A minibinder for a DUF1795 protein, variant by variant

Our target is a DUF1795 domain-containing protein from Agathobacter. The site combines a largely hydrophobic helix face, neighboring strands, and a loop carrying aromatic and basic side chains.

The target sequence is: MKQYVIWKGIASVEIPDSFQAATIGEKRKIFGNYRKLPDFVLLDRQHRIRISCVDTDRIENLKKMDIEQIAQFMSHIYKRTVPGYRCHGIYKRADDDEVCAILYTHYILNDTLYTMSLIYKEQDTIHLLQCTCSNADTVEWHPVFKNIVESICFNKKEKRHDKGTM

We start from this 66-residue minibinder: GVEWEEDGVTILRILEEEVDEDGVYRVVKVVRVENGSTFKVTVFTNKKDSLATVQMYLEEYDESKQ

Structure prediction before any mutation:
Amino acid sequence: MKQYVIWKGIASVEIPDSFQAATIGEKRKIFGNYRKLPDFVLLDRQHRIRISCVDTDRIENLKKMDIEQIAQFMSHIYKRTVPGYRCHGIYKRADDDEVCAILYTHYILNDTLYTMSLIYKEQDTIHLLQCTCSNADTVEWHPVFKNIVESICFNKKEKRHDKGTM
Amino acid sequence: GVEWEEDGVTILRILEEEVDEDGVYRVVKVVRVENGSTFKVTVFTNKKDSLATVQMYLEEYDESKQ
């Protein structure tokens, strides 16, 4: 297991040593003509597993939604837009009101892919960590993905400057 | 326009739905949630690569401008 800093320093995560950073060419192949290439992309090339992080821009309206509403919203949009999308569950972690996971499958041309998408809401930004494999490998890799997302440790626990009344 | 609602989300408009030459599928929608907020949502997926992923981009949408 190696430790990585994600989401521009907000958190750290532990990922198996078999994962290596994707090259720019690999990122372009995976994310092609998408709006932007993620900075954090790790691959287990032997098993064809991908771990990546994405952030939204600042969106004021996100302040009005809790993590469950955001996860349901995202799942609903995926259901209407992603070929073969099937949600296998939305899981909120105990005592972690800002963290949720969406487990889903979807089709590509010659395969069905399984994704565990961890979502962290920071007021007006959504941070994602996504773990994707072939659905044929889900029995083996789901426990690995679960351990990865459960290893996420948030680095910023600072109290406000006005801990007491000023 | 035609609206529908499921799980507290109403789709107001579909702005784009196309597949490019590289097999990337792109959909752009304007949606409203129960609290009245609207978003422009862009969803990408790549149909050809087994490492392909689904990626969603969210933006605020100002209905007064359109």

Every structure here, and every effect on binding, is computed rather than measured. Each variant is made from the running best and compared with it, and its mutations carry forward only if it takes that place.

We begin with the binder mutations Glu6 to Gln, Asn46 to Asp and Leu58 to Lys. Predicted binding is greatly reduced, and no reliable bound structure emerges. Leu58 rests against the target's Ile59 and Phe73, probably a poor place for a charge, though Gln6 also cannot keep the salt bridge to target Lys79.

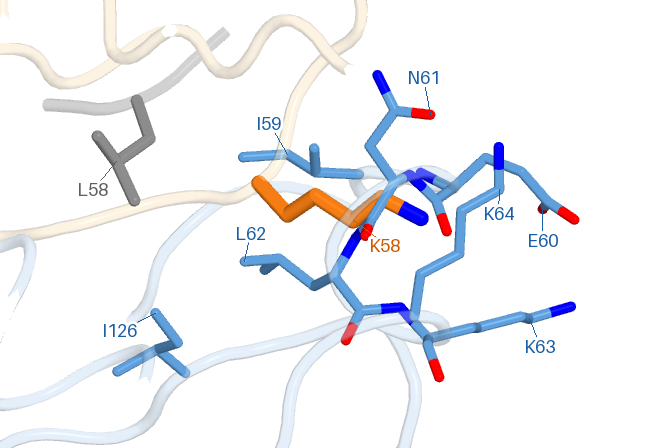
Leu58 to Lys is laid onto the earlier pose near target Ile59 and Leu62, with the old side chain gray, the new one orange and target residues blue. The close-ups each come from a single predicted structure, whose polar contacts are dashed; the description keeps to bonds found in a majority of the models.

Trp4 to Asn, Val43 to Trp and Met56 to Val give a poorer predicted binder. Met56 touches Met74, Ile77 and Tyr78 on the target helix, while the shorter valine reaches only Tyr78. The pose also shifts, perhaps to accommodate the bulky Trp43.

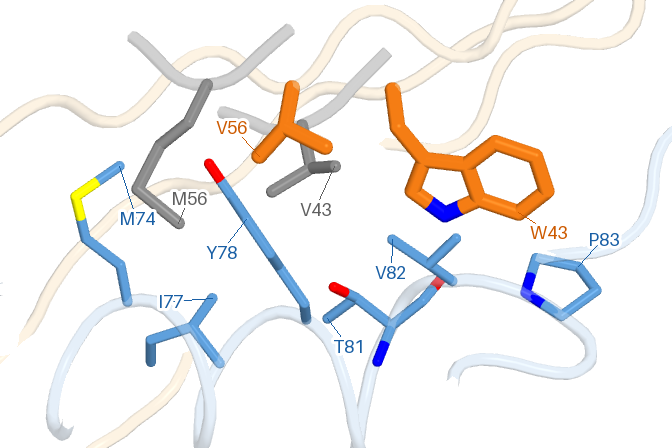
Val43 to Trp and Met56 to Val appear with target Met74, Ile77, Tyr78 and Thr81.

With Asp49 to Asn, Ser50 to Pro and Met56 to Phe, predicted affinity is much higher, and this becomes the running best. Phe56 keeps methionine's helix contacts and adds the target's Phe73, plausibly filling the hydrophobic patch better. The two loop residues trade polar contacts with target Arg48 for hydrogen bonds to target Lys29 and Arg50. This variant alone cannot divide the credit.

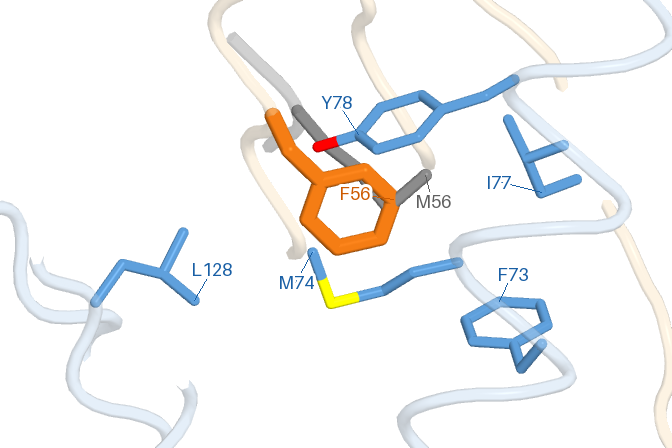
Met56 to Phe is shown among target Phe73, Met74, Ile77 and Tyr78.

Now take Val9 to His, Lys48 to Leu and Leu58 to Gln. The combination is computed to be very unfavorable, with no dependable placement on the target. Val9 and Leu58 both touch the target's Phe73, so polar replacements may undermine that nonpolar packing.

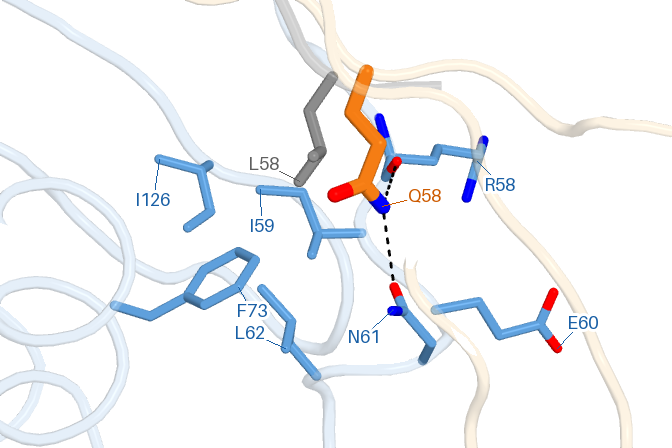
Leu58 to Gln is shown near target Ile59, Leu62 and Phe73.

Phe44 to Asp, Phe56 to Met and Glu60 to Asp leave predicted binding essentially unchanged. Position 56 loses the target's Phe73, while Asp44 and Asp60 add hydrogen bonds to the target backbone at Arg35 and Asn61, respectively. Gains and losses may be cancelling.

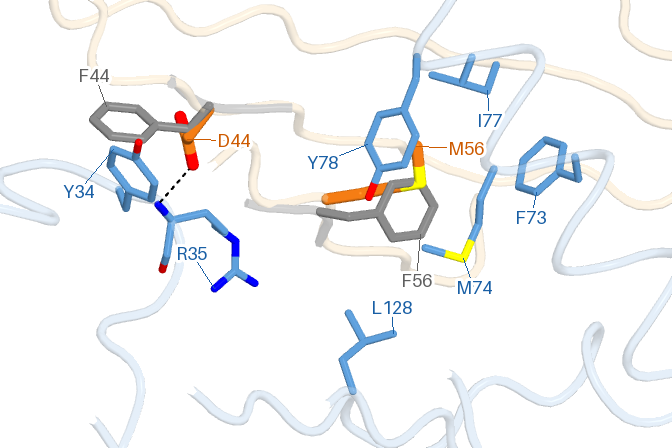
Phe56 to Met and Phe44 to Asp appear with target Tyr34, Arg35, Phe73 and Tyr78.

For Val9 to Tyr, Thr53 to Ser and Gln55 to Ile, predicted affinity is lower. All three keep their partners, although Ser53 hydrogen-bonds to the target's Arg50 where threonine leans against it. The contacts offer no clear explanation.

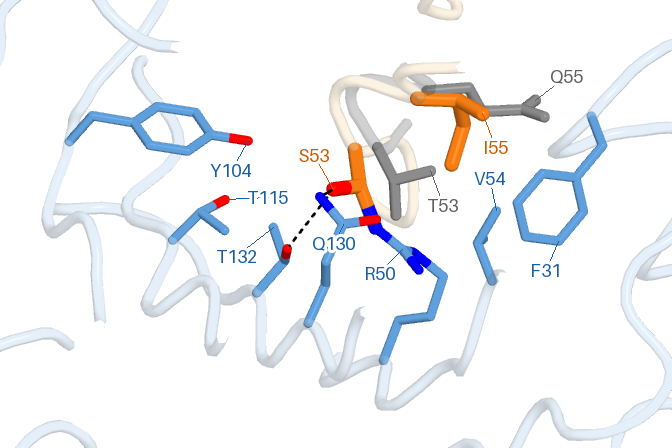
Thr53 to Ser and Gln55 to Ile are drawn with target Phe31, Arg50 and Val54.

What about Phe56 to Met alone? Predicted binding is sharply reduced. Methionine still touches the target's Met74, Ile77 and Tyr78 but misses Phe73. This isolates the value of phenylalanine, whose broad, rigid ring seems to suit a patch with two aromatic residues.

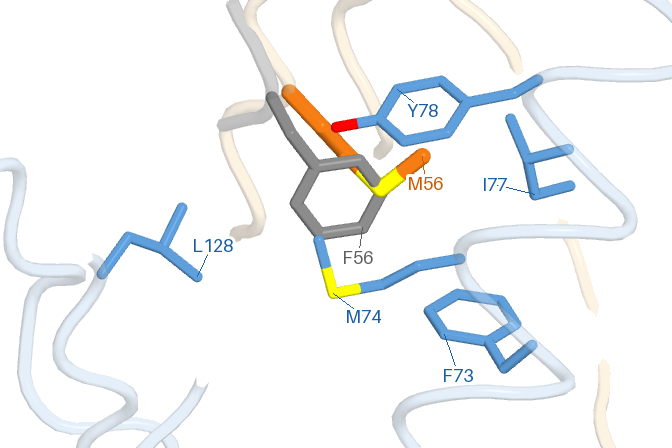
Phe56 to Met is shown against target Phe73, Met74, Ile77 and Tyr78.

Phe44 to Asp alone improves predicted binding and joins the running best. Aspartate gives up the target's Phe31, stays against Tyr34 and hydrogen-bonds to the backbone of Arg35. An acid plausibly suits this basic loop, and its gain may help explain why Met56 is tolerated in the earlier triple variant.

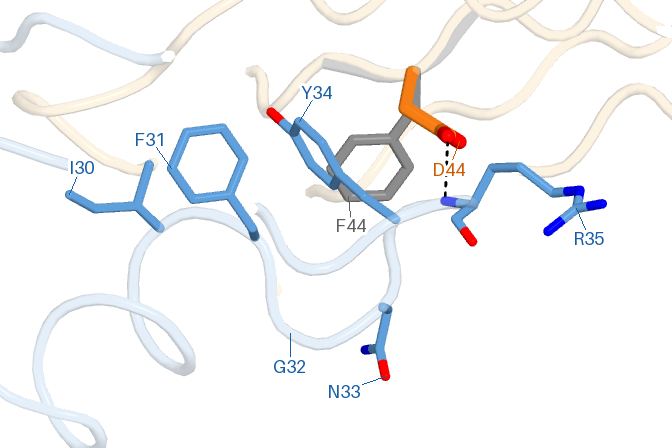
Phe44 to Asp sits beside target Phe31, Tyr34 and Arg35.

Next come Asn35 to Asp, Leu51 to Ala and Glu59 to Tyr, which reduce predicted binding. Position 35 only grazes the target either way. The likelier costs are that Ala51 loses leucine's packing against target Arg48 and Arg50, and Tyr59 loses the salt bridge to target Arg35.

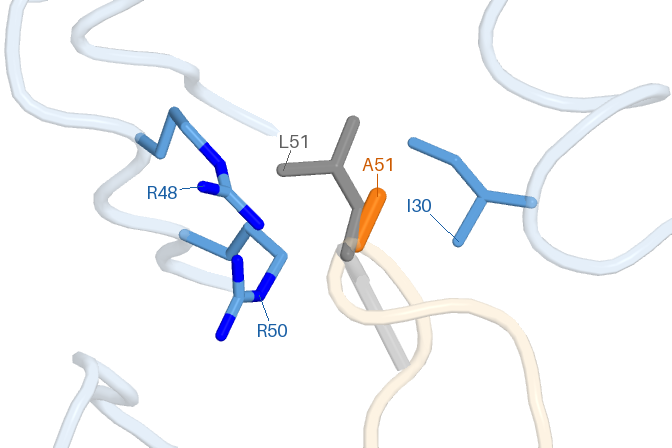
Leu51 to Ala is shown with target Ile30, Arg48 and Arg50.

Pro50 to Gln, Leu58 to Ile and Glu60 to Trp make a far poorer predicted binder, without a trustworthy pose. The binder's Leu58 and Glu60 both lie against target Ile59, where altered branching or a large ring might fit badly, but we cannot single out a cause.

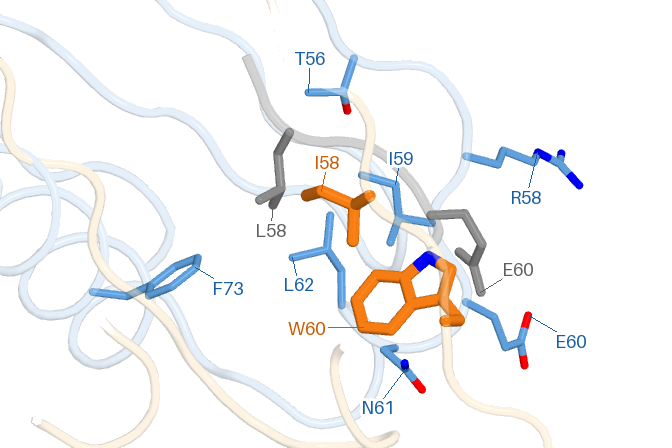
Leu58 to Ile and Glu60 to Trp are laid onto the earlier pose near target Ile59, Leu62 and Phe73.

With Gln55 to Pro, predicted affinity is much lower. Glutamine touches the target's Tyr34, Lys36 and Val54 and hydrogen-bonds to the Lys36 backbone, whereas proline holds no lasting contact. Lacking a backbone NH, it may also distort the strand carrying the binder's Phe56.

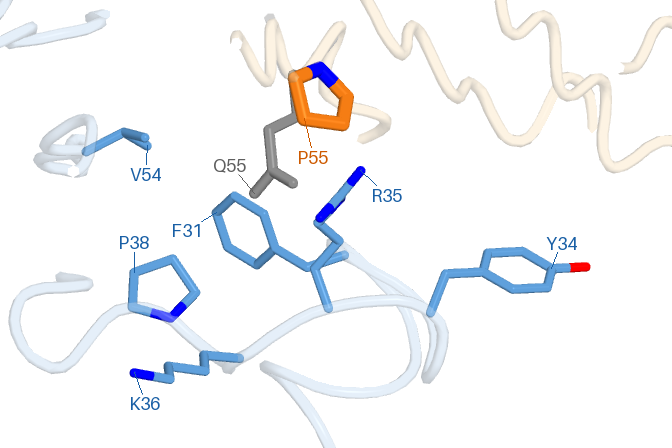
Gln55 to Pro appears among target Tyr34, Lys36 and Val54.

Val24 to Arg, Leu51 to Val and Tyr57 to Gln are together computed to be strongly unfavorable. Arg24 lets go of target Asn33 and Tyr34, Val51 packs only against target Ile30, and Gln57 keeps just target Arg35 from tyrosine's broad footprint. The lost packing probably adds up.

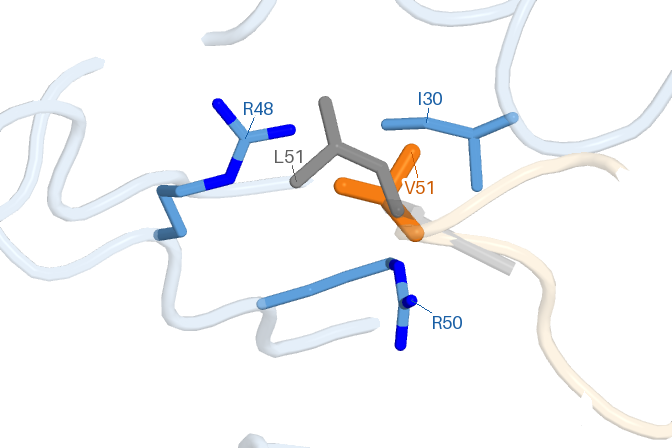
Leu51 to Val is drawn with target Ile30, Arg48 and Arg50.

Gln55 to Met leaves predicted binding about the same. Methionine loses the hydrogen bond to the target's Lys36 and the contact with its Val54, but picks up its Phe31 and Pro38. The new packing apparently compensates.

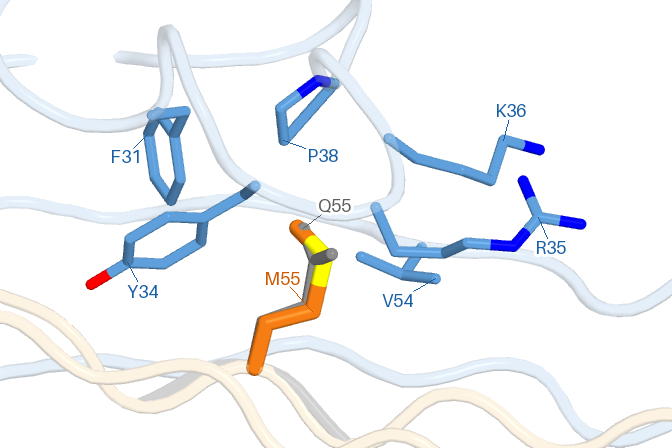
Gln55 to Met appears among target Phe31, Tyr34, Lys36 and Pro38.

For Asn49 to Glu, predicted affinity is lower. A hydrogen bond to the backbone of target Lys29 gives way to contact with target Ile30, and the binder's Pro50 and Ala52 lose their backbone bonds to target Arg50. Asparagine can donate a hydrogen bond where glutamate cannot, which may help seat this loop.

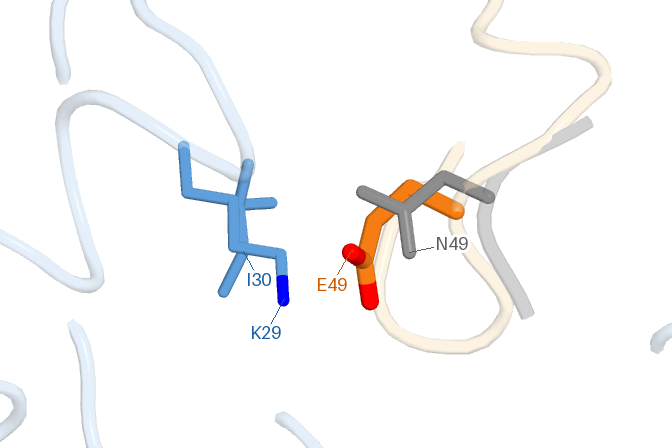
Asn49 to Glu is shown beside target Lys29 and Ile30.

The binder mutations Lys29 to Leu, Lys47 to Leu and Glu60 to Asp give a better predicted binder, our new running best. Leu29 meets target Ile77 instead of Thr81, Leu47 adds target Pro83 while keeping its backbone bond to target Leu109, and Asp60 adds a bond to the backbone of target Asn61. Shedding two lysines may also suit this basic site, though no mutation is isolated.

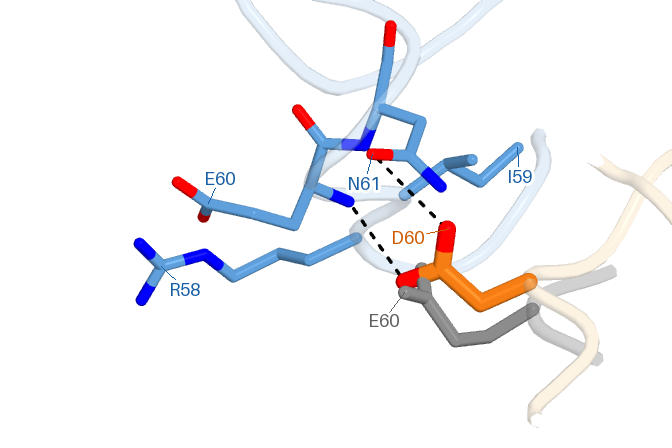
The binder's Glu60 to Asp is drawn with target Ile59, Glu60 and Asn61.

With Glu6 to Arg, Asn35 to Lys and Leu47 to Phe, predicted binding is greatly reduced, and the complex cannot be modelled with confidence. Arg6 replaces the salt-bridge partner of target Lys79, and Lys35 would lie near target Lys64. Repulsion is plausible, as is crowding by Phe47.

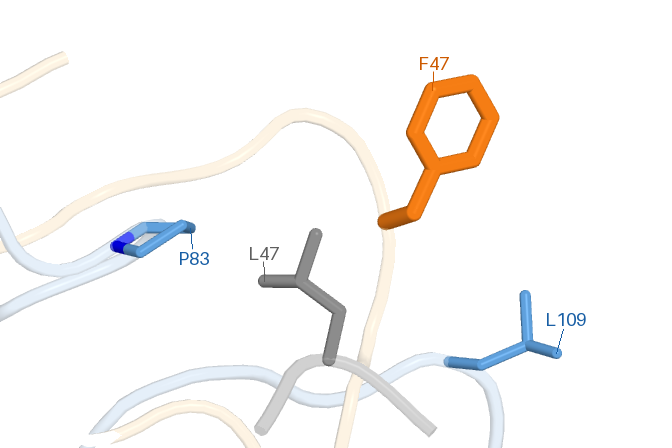
Leu47 to Phe is laid onto the earlier pose beside target Pro83 and Leu109.

Phe39 to Leu, Leu51 to Asp and Thr53 to Arg lower predicted affinity. Asp51 gains salt bridges to target Lys29 and Arg50, but Arg53 brings its own positive charge close to that same arginine, and Leu39 loses target Ile59 and Met65. These costs may outweigh the new bridges.

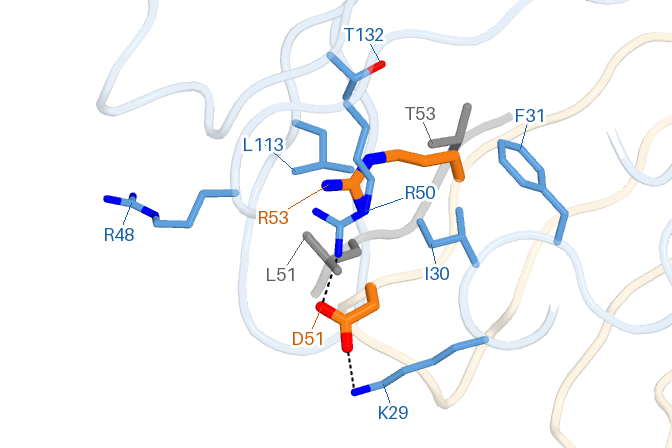
Thr53 to Arg and Leu51 to Asp appear with target Lys29, Ile30 and Arg50.

After Gly1 to Gln, Glu17 to Asp and Asp44 to Glu, predicted binding is effectively unchanged. Position 1 stays clear of the target, and Asp17 loses the salt bridge to target Arg80. Glu44 keeps the hydrogen bond to the backbone of target Arg35, suggesting that either acid can serve there.

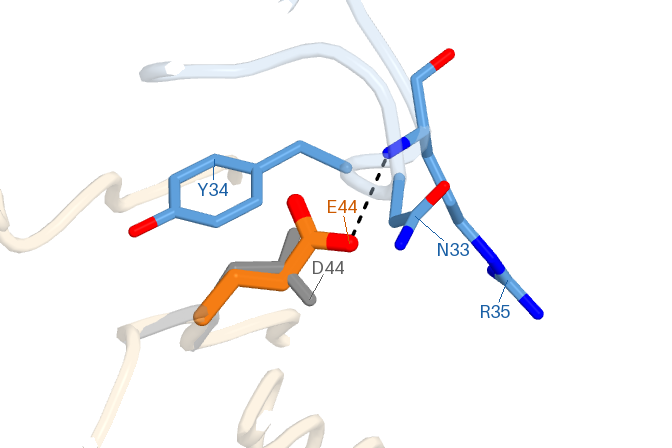
Asp44 to Glu sits beside target Asn33, Tyr34 and Arg35.

The overall best therefore carries Lys29 to Leu, Phe44 to Asp, Lys47 to Leu, Asp49 to Asn, Ser50 to Pro, Met56 to Phe and Glu60 to Asp. It is a far better predicted binder than the start, with a confidently modelled interface.

Its sequence is: GVEWEEDGVTILRILEEEVDEDGVYRVVLVVRVENGSTFKVTVDTNLKNPLATVQFYLEDYDESKQ

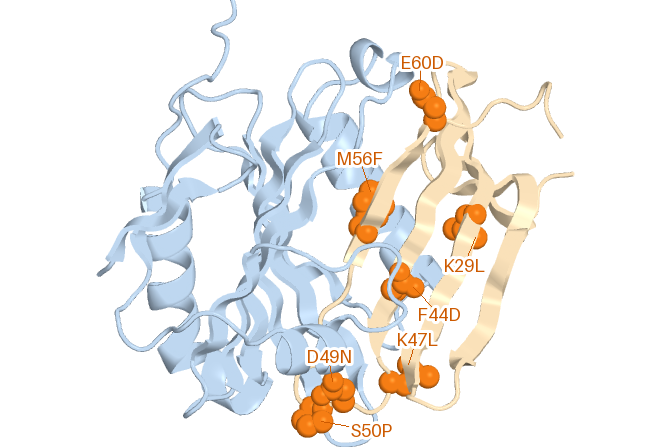
The whole final complex shows the target in pale blue and the binder in pale orange, with side chains that differ from the start as orange spheres.

So what does this target want? Most clearly, the predictions favor phenylalanine at binder position 56 against the hydrophobic helix, an acid at 44 beside the basic loop, asparagine over glutamate at 49, and glutamine or methionine at 55. On the weaker evidence of combined mutations, they favor leucines at 29, 47, 51 and 58, tyrosine at 57, aspartate at 60, and glutamates at 6 and 59 facing the target's Lys79 and Arg35. They argue against proline at 55 or losing the ring at 56 and, more tentatively, against shortening Leu51, making position 58 polar, or placing positive charge beside the target's lysines and arginines.